How does an antibody grip a patch of protein where greasy side chains, charged groups and strand backbone lie side by side? Covering the greasy parts tends to pay, but a polar group that gives up its water needs a partner in return. That was the problem posed by a site on a DUF3791 domain-containing protein from Bacteroides.

The target sequence was: MSLINQFNKIENMKAIYNHMKFIIKNDFPEIGVYLYVFQKGKCIADYLQDDSSLCKEVALEEYGVPMDIWQESEDN

The starting antibody Fv was: VH: EVQLVQSGAEVKKPGSSVKVSCKASGGTFSDYYISWVRQAPGQGLEWMGGILGSSGRANYAQKFQGRVTITADESTSTAYMELSSLRSEDTAVYYCARREKGGKEPLIWGQGTLVTVSS VL: NFMLTQPHSVSESPGKTVTISCTRSSGSIGSALVYWYQQRPGSAPTTVIYRDDERPSGVPDRFSGSIDSSSNSASLTISGLKTEDEADYYCQSTDISAGALVFGGGTKLTVL

Predicted structure:
């Protein structure tokens, strides 16, 4: 069993910060990972990155989202 | 200033393939997603697929899955779109369009490449 | 997935205002960003609005974009119409689940 597959899940991650919702979502077909930013239920930005680690870096750089508040999302 | 320069017009026979190039000048190729969009005469814009410059991974519209191959050469800052098994309805202007991965810049369009498929 | 529906054509006199609608058939218009492109005859498209309502450098401020969640639509508004605005206009959004671009059918704007 791949540790990468089990450990990372590479599925949805979520953070709420400064009145915004941040969603990291895997793509189909798999070309990369999207970071979506929502404010008041509306998408205000999207970022296409190589992996979820880079999405978290973008969220930190652009919005100040701390690296340690990300949670695995059961988001549908 | 960033510009996308595409290869010249082509005339092709049914059943053959065409490969269109899109060279980006200015900016860092790995920061971009390159889309391919076509427009048949008198028709609207139709998305075919795209490629992420950093990873070289491509995705495709379902309609073109199996006939289109999108590739990139980072060393020359060039994306390619190859369409196989050409038919007369593939006659169109083919555009590349560049999107910055962070969405901070508007899309930049290439000048277009006319591909005519006739027997 | 979804479609974006635009009127086939609109027309108005120089100096007046037009609004071109872009209605999303399913799912919320606000779930993804909307872009607008201008295409003059014989030319490649150029971006006039990105991220719903932002103008690229060089696009006049008489071009504006908006989102209306109640009608599930986006709109491009062009005030102070000039004859040079005569073009085809396309909206575009993203099917986020598929990572696919979706274009509206296009609107021919005639400036009388």

Every structure and outcome here came from a computer prediction, with no assay behind it. Numbering runs sequentially along each chain. Antibody residues are marked VH or VL, and residues without a chain label belong to the target. Each mutant was compared with its parent, the best design up to that point.

## Mutant 1: VH 33 and 99

The predicted effect of VH p.Tyr33Met/p.Arg99Gln on binding was detrimental. In the parent, VH Tyr33 rested against the target's Leu48, while VH Arg99 made a salt bridge with Asp46 and a hydrogen bond to its backbone. The mutant could not be placed reliably on the target. Losing either the ring or the charge might have been responsible.

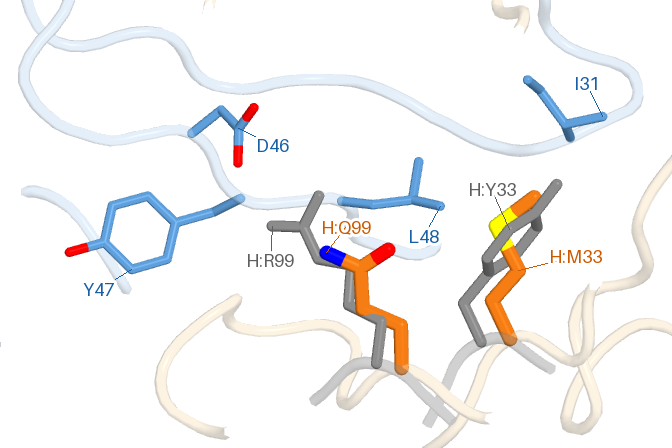
VH p.Tyr33Met/p.Arg99Gln near target Ile31, Asp46 and Leu48, with old side chains gray, new ones orange and target residues blue. Dashes in these pictures mark polar contacts in a single prediction; the text goes by what most predictions agree on, which may be fewer bonds.

## Mutant 2: VH 57 and VL 33

Let's talk about VH p.Arg57Gln/VL p.Leu33Trp. It badly hurt predicted binding. VH Arg57 had leaned on Ile31, and VL Leu33 had lain along the target strand at Cys43, Ile44 and Ala45. No trustworthy complex emerged. Tryptophan may have been too bulky to lie against that strand, although the VH swap could have shared the blame.

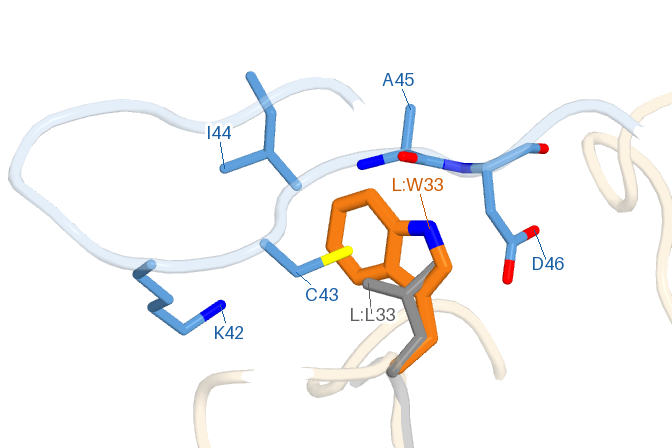
VL p.Leu33Trp, laid onto the parent's pose, beside target Lys42 through Asp46.

## Mutant 3: VL 32

It would seem that VL p.Ala32Met left predicted affinity far lower. This CDR-L1 alanine had only grazed Cys43, yet replacing it was enough to leave the binding mode uncertain. My inference is that there was little room for a longer side chain, close to where VL Gly30 hydrogen-bonded with Cys43, backbone to backbone.

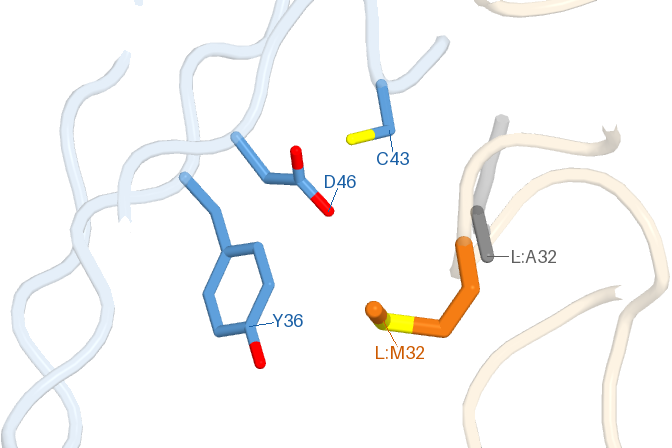
VL p.Ala32Met with target Tyr36, Cys43 and Asp46.

## Mutant 4: VH 102 and 103

VH p.Gly102Pro/p.Gly103Glu was expected to lower affinity. Both CDR-H3 glycines had brushed Asp46, and VH Gly102 also skimmed Tyr47. The mutant's placement was too doubtful to read new contacts from. Proline could have restricted the loop's shape, or glutamate could have brought an unwelcome negative charge up to Asp46.

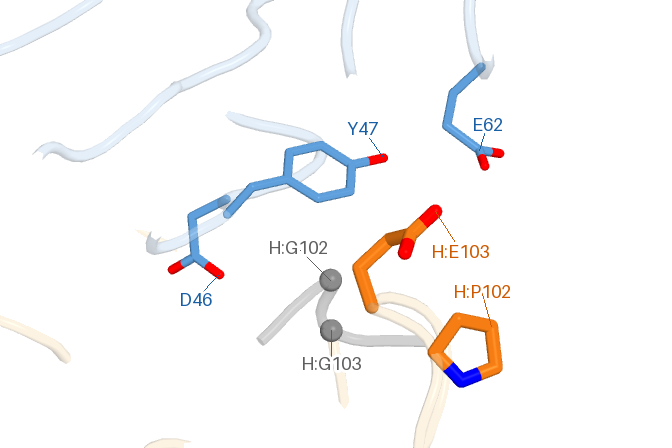
VH p.Gly102Pro/p.Gly103Glu with target Asp46, Tyr47 and Glu62.

## Mutant 5: VH 103 and VL 51

The effect of VH p.Gly103Pro/VL p.Arg51Leu on computed binding was unfavorable. The old contacts were faint: VH Gly103 with Asp46, and VL Arg51, in CDR-L2, with Ile44, Ala45 and Tyr47. The prediction settled on no dependable arrangement. Both mutants lacking VH Gly103 had now fared worse, suggesting a need for its smallness or flexibility, but neither changed it alone.

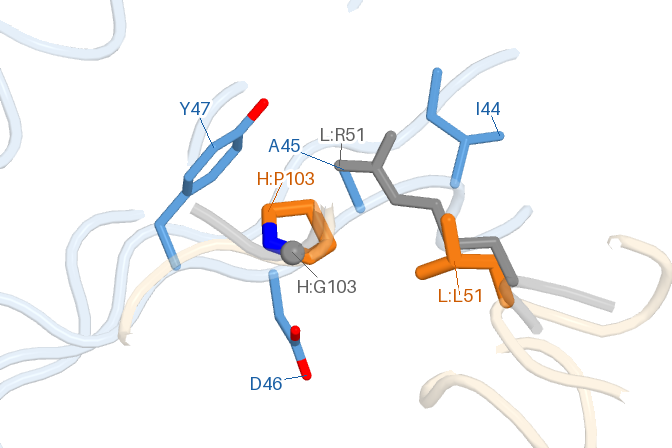
VH p.Gly103Pro/VL p.Arg51Leu beside target Ile44 through Tyr47.

## Mutant 6: VH 52

Consider VH p.Leu52Lys. It hurt modelled binding. The CDR-H2 leucine had made a hydrophobic contact with Leu48, and with lysine the antibody's position became unclear. Plausibly, lysine replaced that contact poorly and found no compensating partner for its charge.

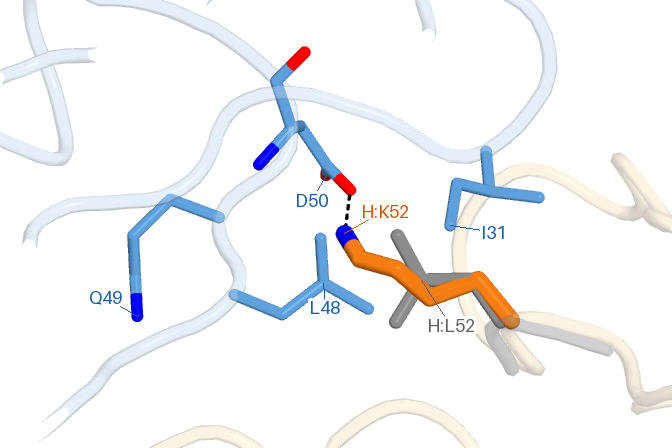
VH p.Leu52Lys with target Ile31, Leu48, Gln49 and Asp50.

## Mutant 7: VL 33

VL p.Leu33Met appeared to leave computed affinity lower. Leucine had covered Cys43, Ile44 and Ala45, whereas the methionine version yielded no convincing complex. Both side chains are hydrophobic and similar in size, so this stretch of strand probably preferred leucine's branched, less flexible shape.

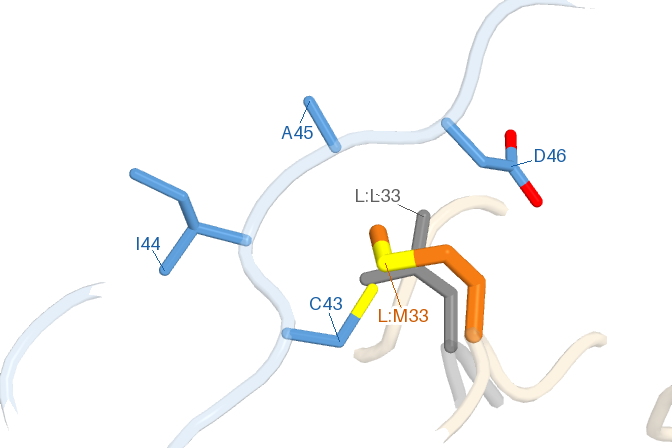
VL p.Leu33Met beside target Cys43 through Asp46.

## Mutant 8: VH 54 and 101

VH p.Ser54His/p.Lys101Tyr was expected to leave affinity intact. VH Ser54 had hydrogen-bonded to Asp50, which histidine scarcely reached. At VH 101, tyrosine preserved the backbone hydrogen bond with Leu48 and the packing against Leu48 and Gln49. In place of lysine's salt bridge, it pressed against Asp50 and hydrogen-bonded to it. Gains and losses may have cancelled, and the starting design remained the parent.

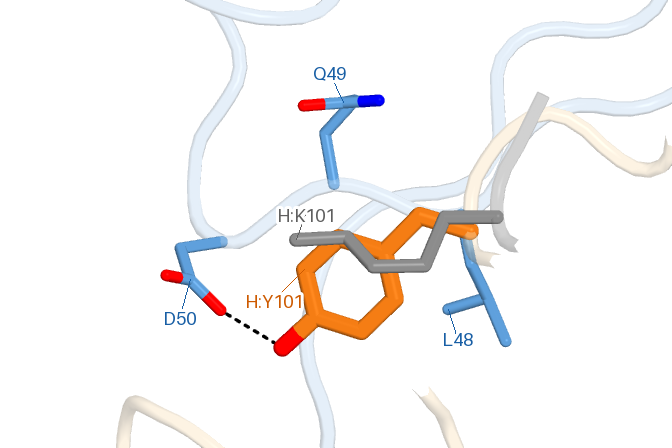
VH p.Lys101Tyr with target Leu48, Gln49 and Asp50.

## Mutant 9: VL 96

The predicted effect of VL p.Ile96Arg on binding was favorable. In CDR-L3, isoleucine had sat against Tyr36. Arginine kept that contact, extended to Phe38 and hydrogen-bonded to the backbone of Asn76. A long side chain with a flat, polar tip can lie over aromatic rings while reaching a carbonyl, which may have helped here. This mutant became the parent.

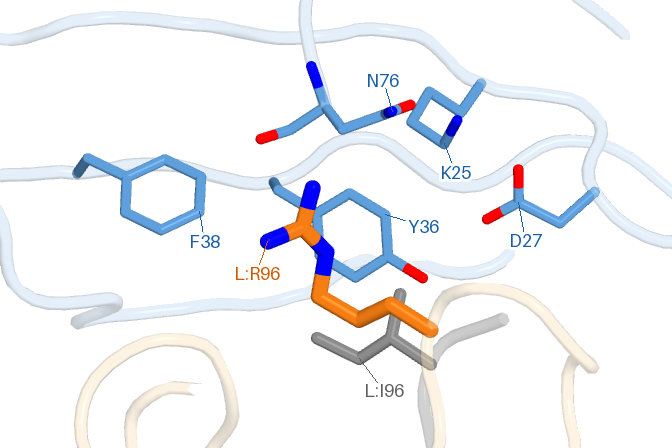
VL p.Ile96Arg with target Tyr36, Phe38 and Asn76.

## Mutant 10: VL 94 and 98

Let's turn to VL p.Thr94Met/p.Ala98Thr. It helped predicted binding. VL Thr94 had made no lasting contact, but methionine reached the rings of Tyr34 and Tyr36, good partners for its polarizable sulfur. VL 98 only glanced off Phe28, before and after. The new packing offered a plausible explanation, though neither swap was tested alone. Both were carried forward.

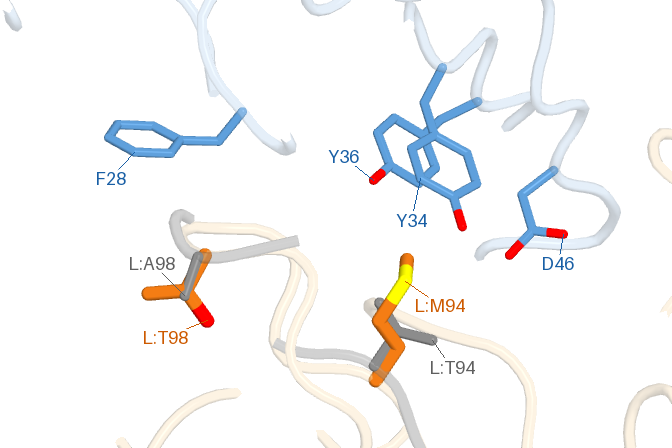
VL p.Thr94Met/p.Ala98Thr with target Phe28, Tyr34 and Tyr36.

## Mutant 11: VH 55 and 102

It would seem that VH p.Ser55Thr/p.Gly102Asn left modelled affinity higher. Where serine had hardly met Ile31, threonine hydrogen-bonded to its backbone and nestled against Asp50. Where glycine had skimmed Asp46 and Tyr47, asparagine lay against Tyr47 and hydrogen-bonded to Gln49. These compact polar side chains apparently filled spare room while finding partners, and either or both could have supplied the gain. The pair joined the parent.

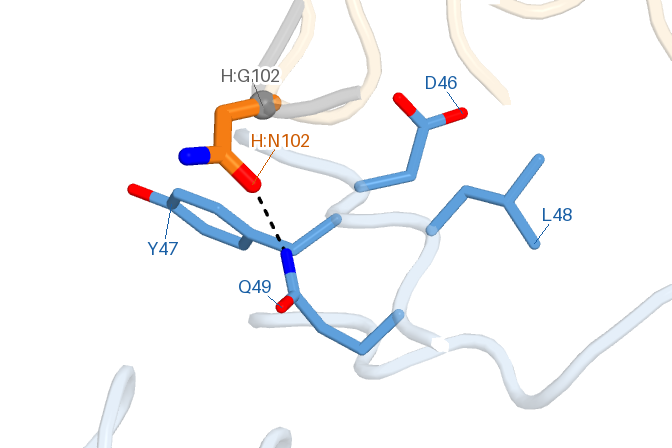
VH p.Gly102Asn beside target Asp46 through Gln49.

## Mutant 12: VH 52

VH p.Leu52Arg was expected to leave affinity about the same. Arginine retained the packing that leucine now had with Ile31 and Leu48, adding a hydrogen bond to the Ile31 backbone and a salt bridge with Asp50. However, VH Thr55 lost its hold on those same partners, and VH Arg57 came away from Ile31. Arginine seemed able to satisfy its charge where lysine, in an earlier parent, may not have, but only by taking over its neighbors' work. Leucine stayed.

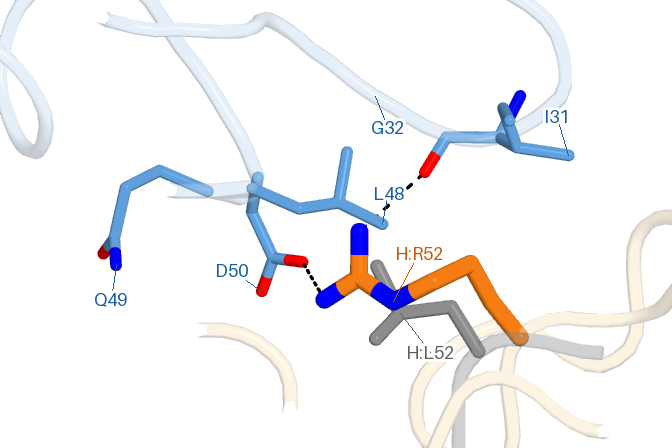
VH p.Leu52Arg with target Ile31, Leu48 and Asp50.

## Mutant 13: VL 96 and 97

The computed effect of VL p.Arg96Tyr/p.Ser97Tyr on binding was neutral. VL Tyr96 still covered Tyr36 and Phe38, exchanging the Asn76 hydrogen bond for contact with Lys25. VL 97 went from grazing Phe28 to grazing Lys25, Asp27 and Asn76. The extra aromatic surface brought no evident benefit, and the parent was kept.

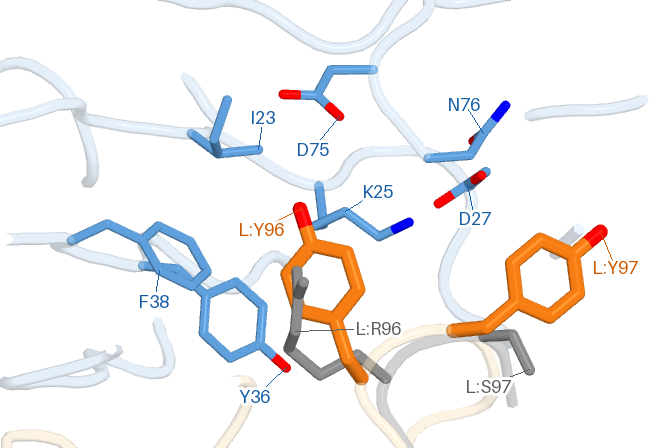
VL p.Arg96Tyr/p.Ser97Tyr with target Lys25, Asp27, Tyr36, Phe38 and Asn76.

## Mutant 14: VL 94

Now take VL p.Met94Lys. It made little difference to predicted binding. Methionine had rested on Tyr34 and Tyr36, while lysine hydrogen-bonded to both and still lay against Tyr34. Tyrosine offers a hydroxyl as well as a ring, so polar contacts may have made up for lost packing. The parent retained methionine.

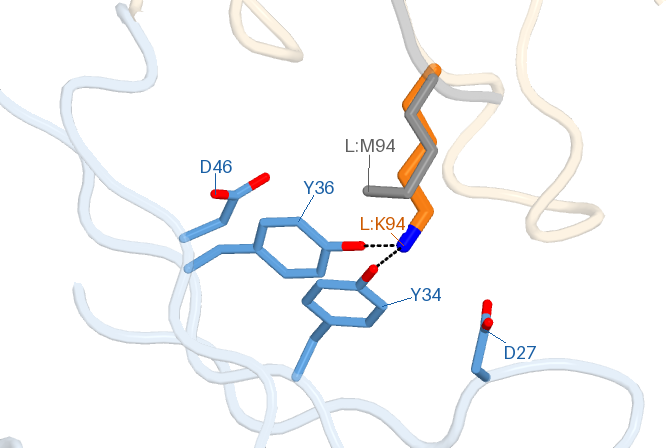
VL p.Met94Lys with target Asp27, Tyr34, Tyr36 and Asp46.

## Mutant 15: VH 59 and 99

VH p.Asn59Ser/p.Arg99Lys appeared to leave predicted affinity lower. VH 59 shifted its contact from Ile31 to Pro29, and VH Leu52 also lost touch with Ile31. VH Lys99 maintained the salt bridge with Asp46 but lacked arginine's hydrogen bond to the backbone. Charge alone may have been insufficient there, though the loosening around Ile31 could equally explain the result. Neither swap was kept.

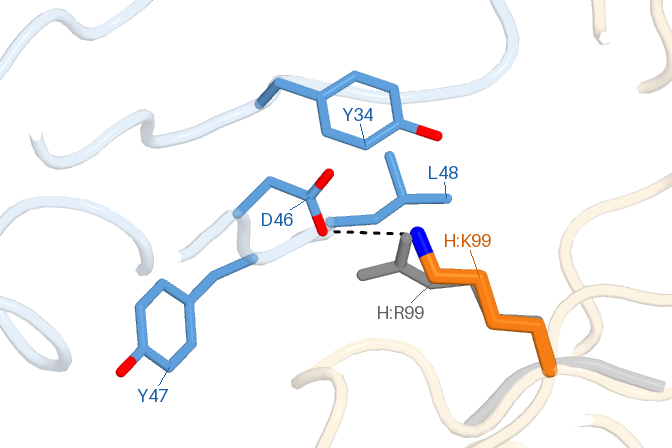
VH p.Arg99Lys with target Tyr34, Asp46, Tyr47 and Leu48.

## Mutant 16: VL 96

VL p.Arg96Val was expected to preserve affinity. Valine held on to Tyr36 but gave up Phe38 and Asn76, while elsewhere VH Asn59 gained contact with Glu30. So arginine's longer reach looked dispensable in this parent. The contacts did not readily explain why arginine had beaten isoleucine yet only matched valine, though the parent had changed in between. Arginine remained.

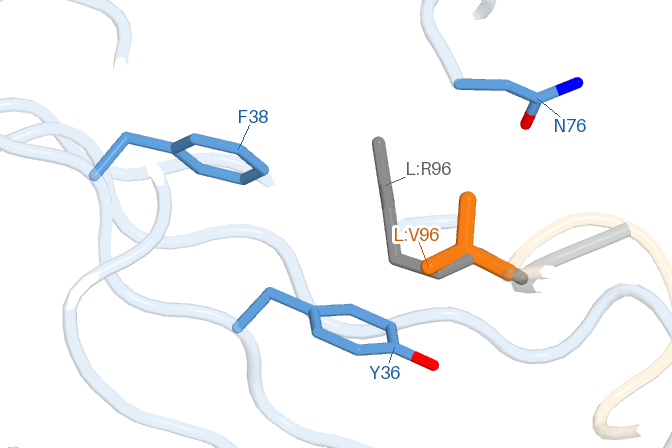
VL p.Arg96Val with target Tyr36, Phe38 and Asn76.

## Mutant 17: VH 99 and VL 96

The effect of VH p.Arg99Asn/VL p.Arg96Ser on modelled binding was detrimental. The short VH Asn99 lost the hold on Asp46 and found no stable substitute. VL Ser96 retained only Tyr36, as the tolerated valine had. That pointed toward VH 99 as the likelier cause, without proving it, and the parent stood.

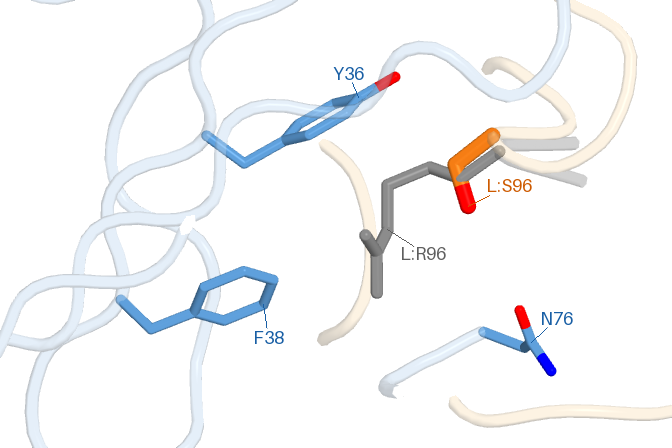
VL p.Arg96Ser with target Tyr36, Phe38 and Asn76.

## Mutant 18: VH 101

Let's talk about VH p.Lys101Phe. It severely hurt predicted binding. The backbone hydrogen bond with Leu48 survived, but lysine's packing there and its salt bridge with Asp50 vanished, as did the bond from VH Thr55 to the Ile31 backbone. Tyrosine, whose hydroxyl can donate a hydrogen bond, had been tolerated here, albeit with another swap and in an earlier parent. I would infer that Asp50 needed a polar partner at this position.

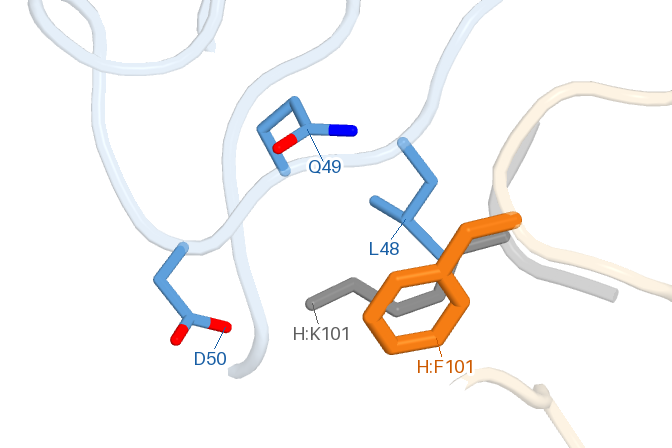
VH p.Lys101Phe with target Leu48, Gln49 and Asp50.

## What the predictions favored

The best design was mutant 11, which combined VH p.Ser55Thr/p.Gly102Asn with VL p.Thr94Met/p.Ile96Arg/p.Ala98Thr. Its interface was confidently modelled, and it was predicted to bind far better than the start.

Its sequence was: VH: EVQLVQSGAEVKKPGSSVKVSCKASGGTFSDYYISWVRQAPGQGLEWMGGILGSTGRANYAQKFQGRVTITADESTSTAYMELSSLRSEDTAVYYCARREKNGKEPLIWGQGTLVTVSS VL: NFMLTQPHSVSESPGKTVTISCTRSSGSIGSALVYWYQQRPGSAPTTVIYRDDERPSGVPDRFSGSIDSSSNSASLTISGLKTEDEADYYCQSMDRSTGALVFGGGTKLTVL

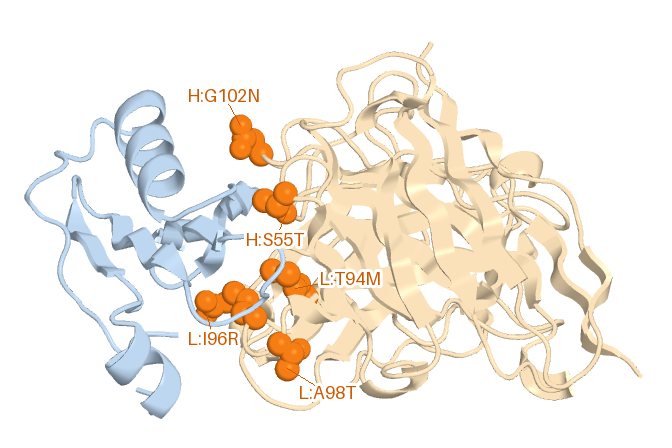
The whole final complex, with the target pale blue, the antibody pale orange and side chains that differ from the start as orange spheres.

So what did this target want? The predictions favored an antibody that met its strand backbone, through VL Gly30 at Cys43 and VH Lys101 at Leu48, and answered its acids. That meant arginine at VH 99 for Asp46, although it was never replaced alone, and a cation or hydrogen-bond donor at VH 101 for Asp50. Salt bridges from VH Lys104 to Glu62 and VL Asp52 to Lys42 were present but untested.

For packing, the favored design placed VL Leu33 along the strand, with VH Tyr33 and VH Leu52 over Ile31 and Leu48. Compact polar residues at VH 55 and 102 helped as a pair. The aromatic patch was more permissive, accepting methionine or lysine at VL 94 and arginine, tyrosine or valine at VL 96.

The predictions argued against methionine at VL 32 or 33, lysine at VH 52 and phenylalanine at VH 101, and more tentatively against replacing VH Gly103. Broadly, they favored keeping the close fit along the strand, giving the target's acids polar partners, and adding contacts that did not displace existing ones.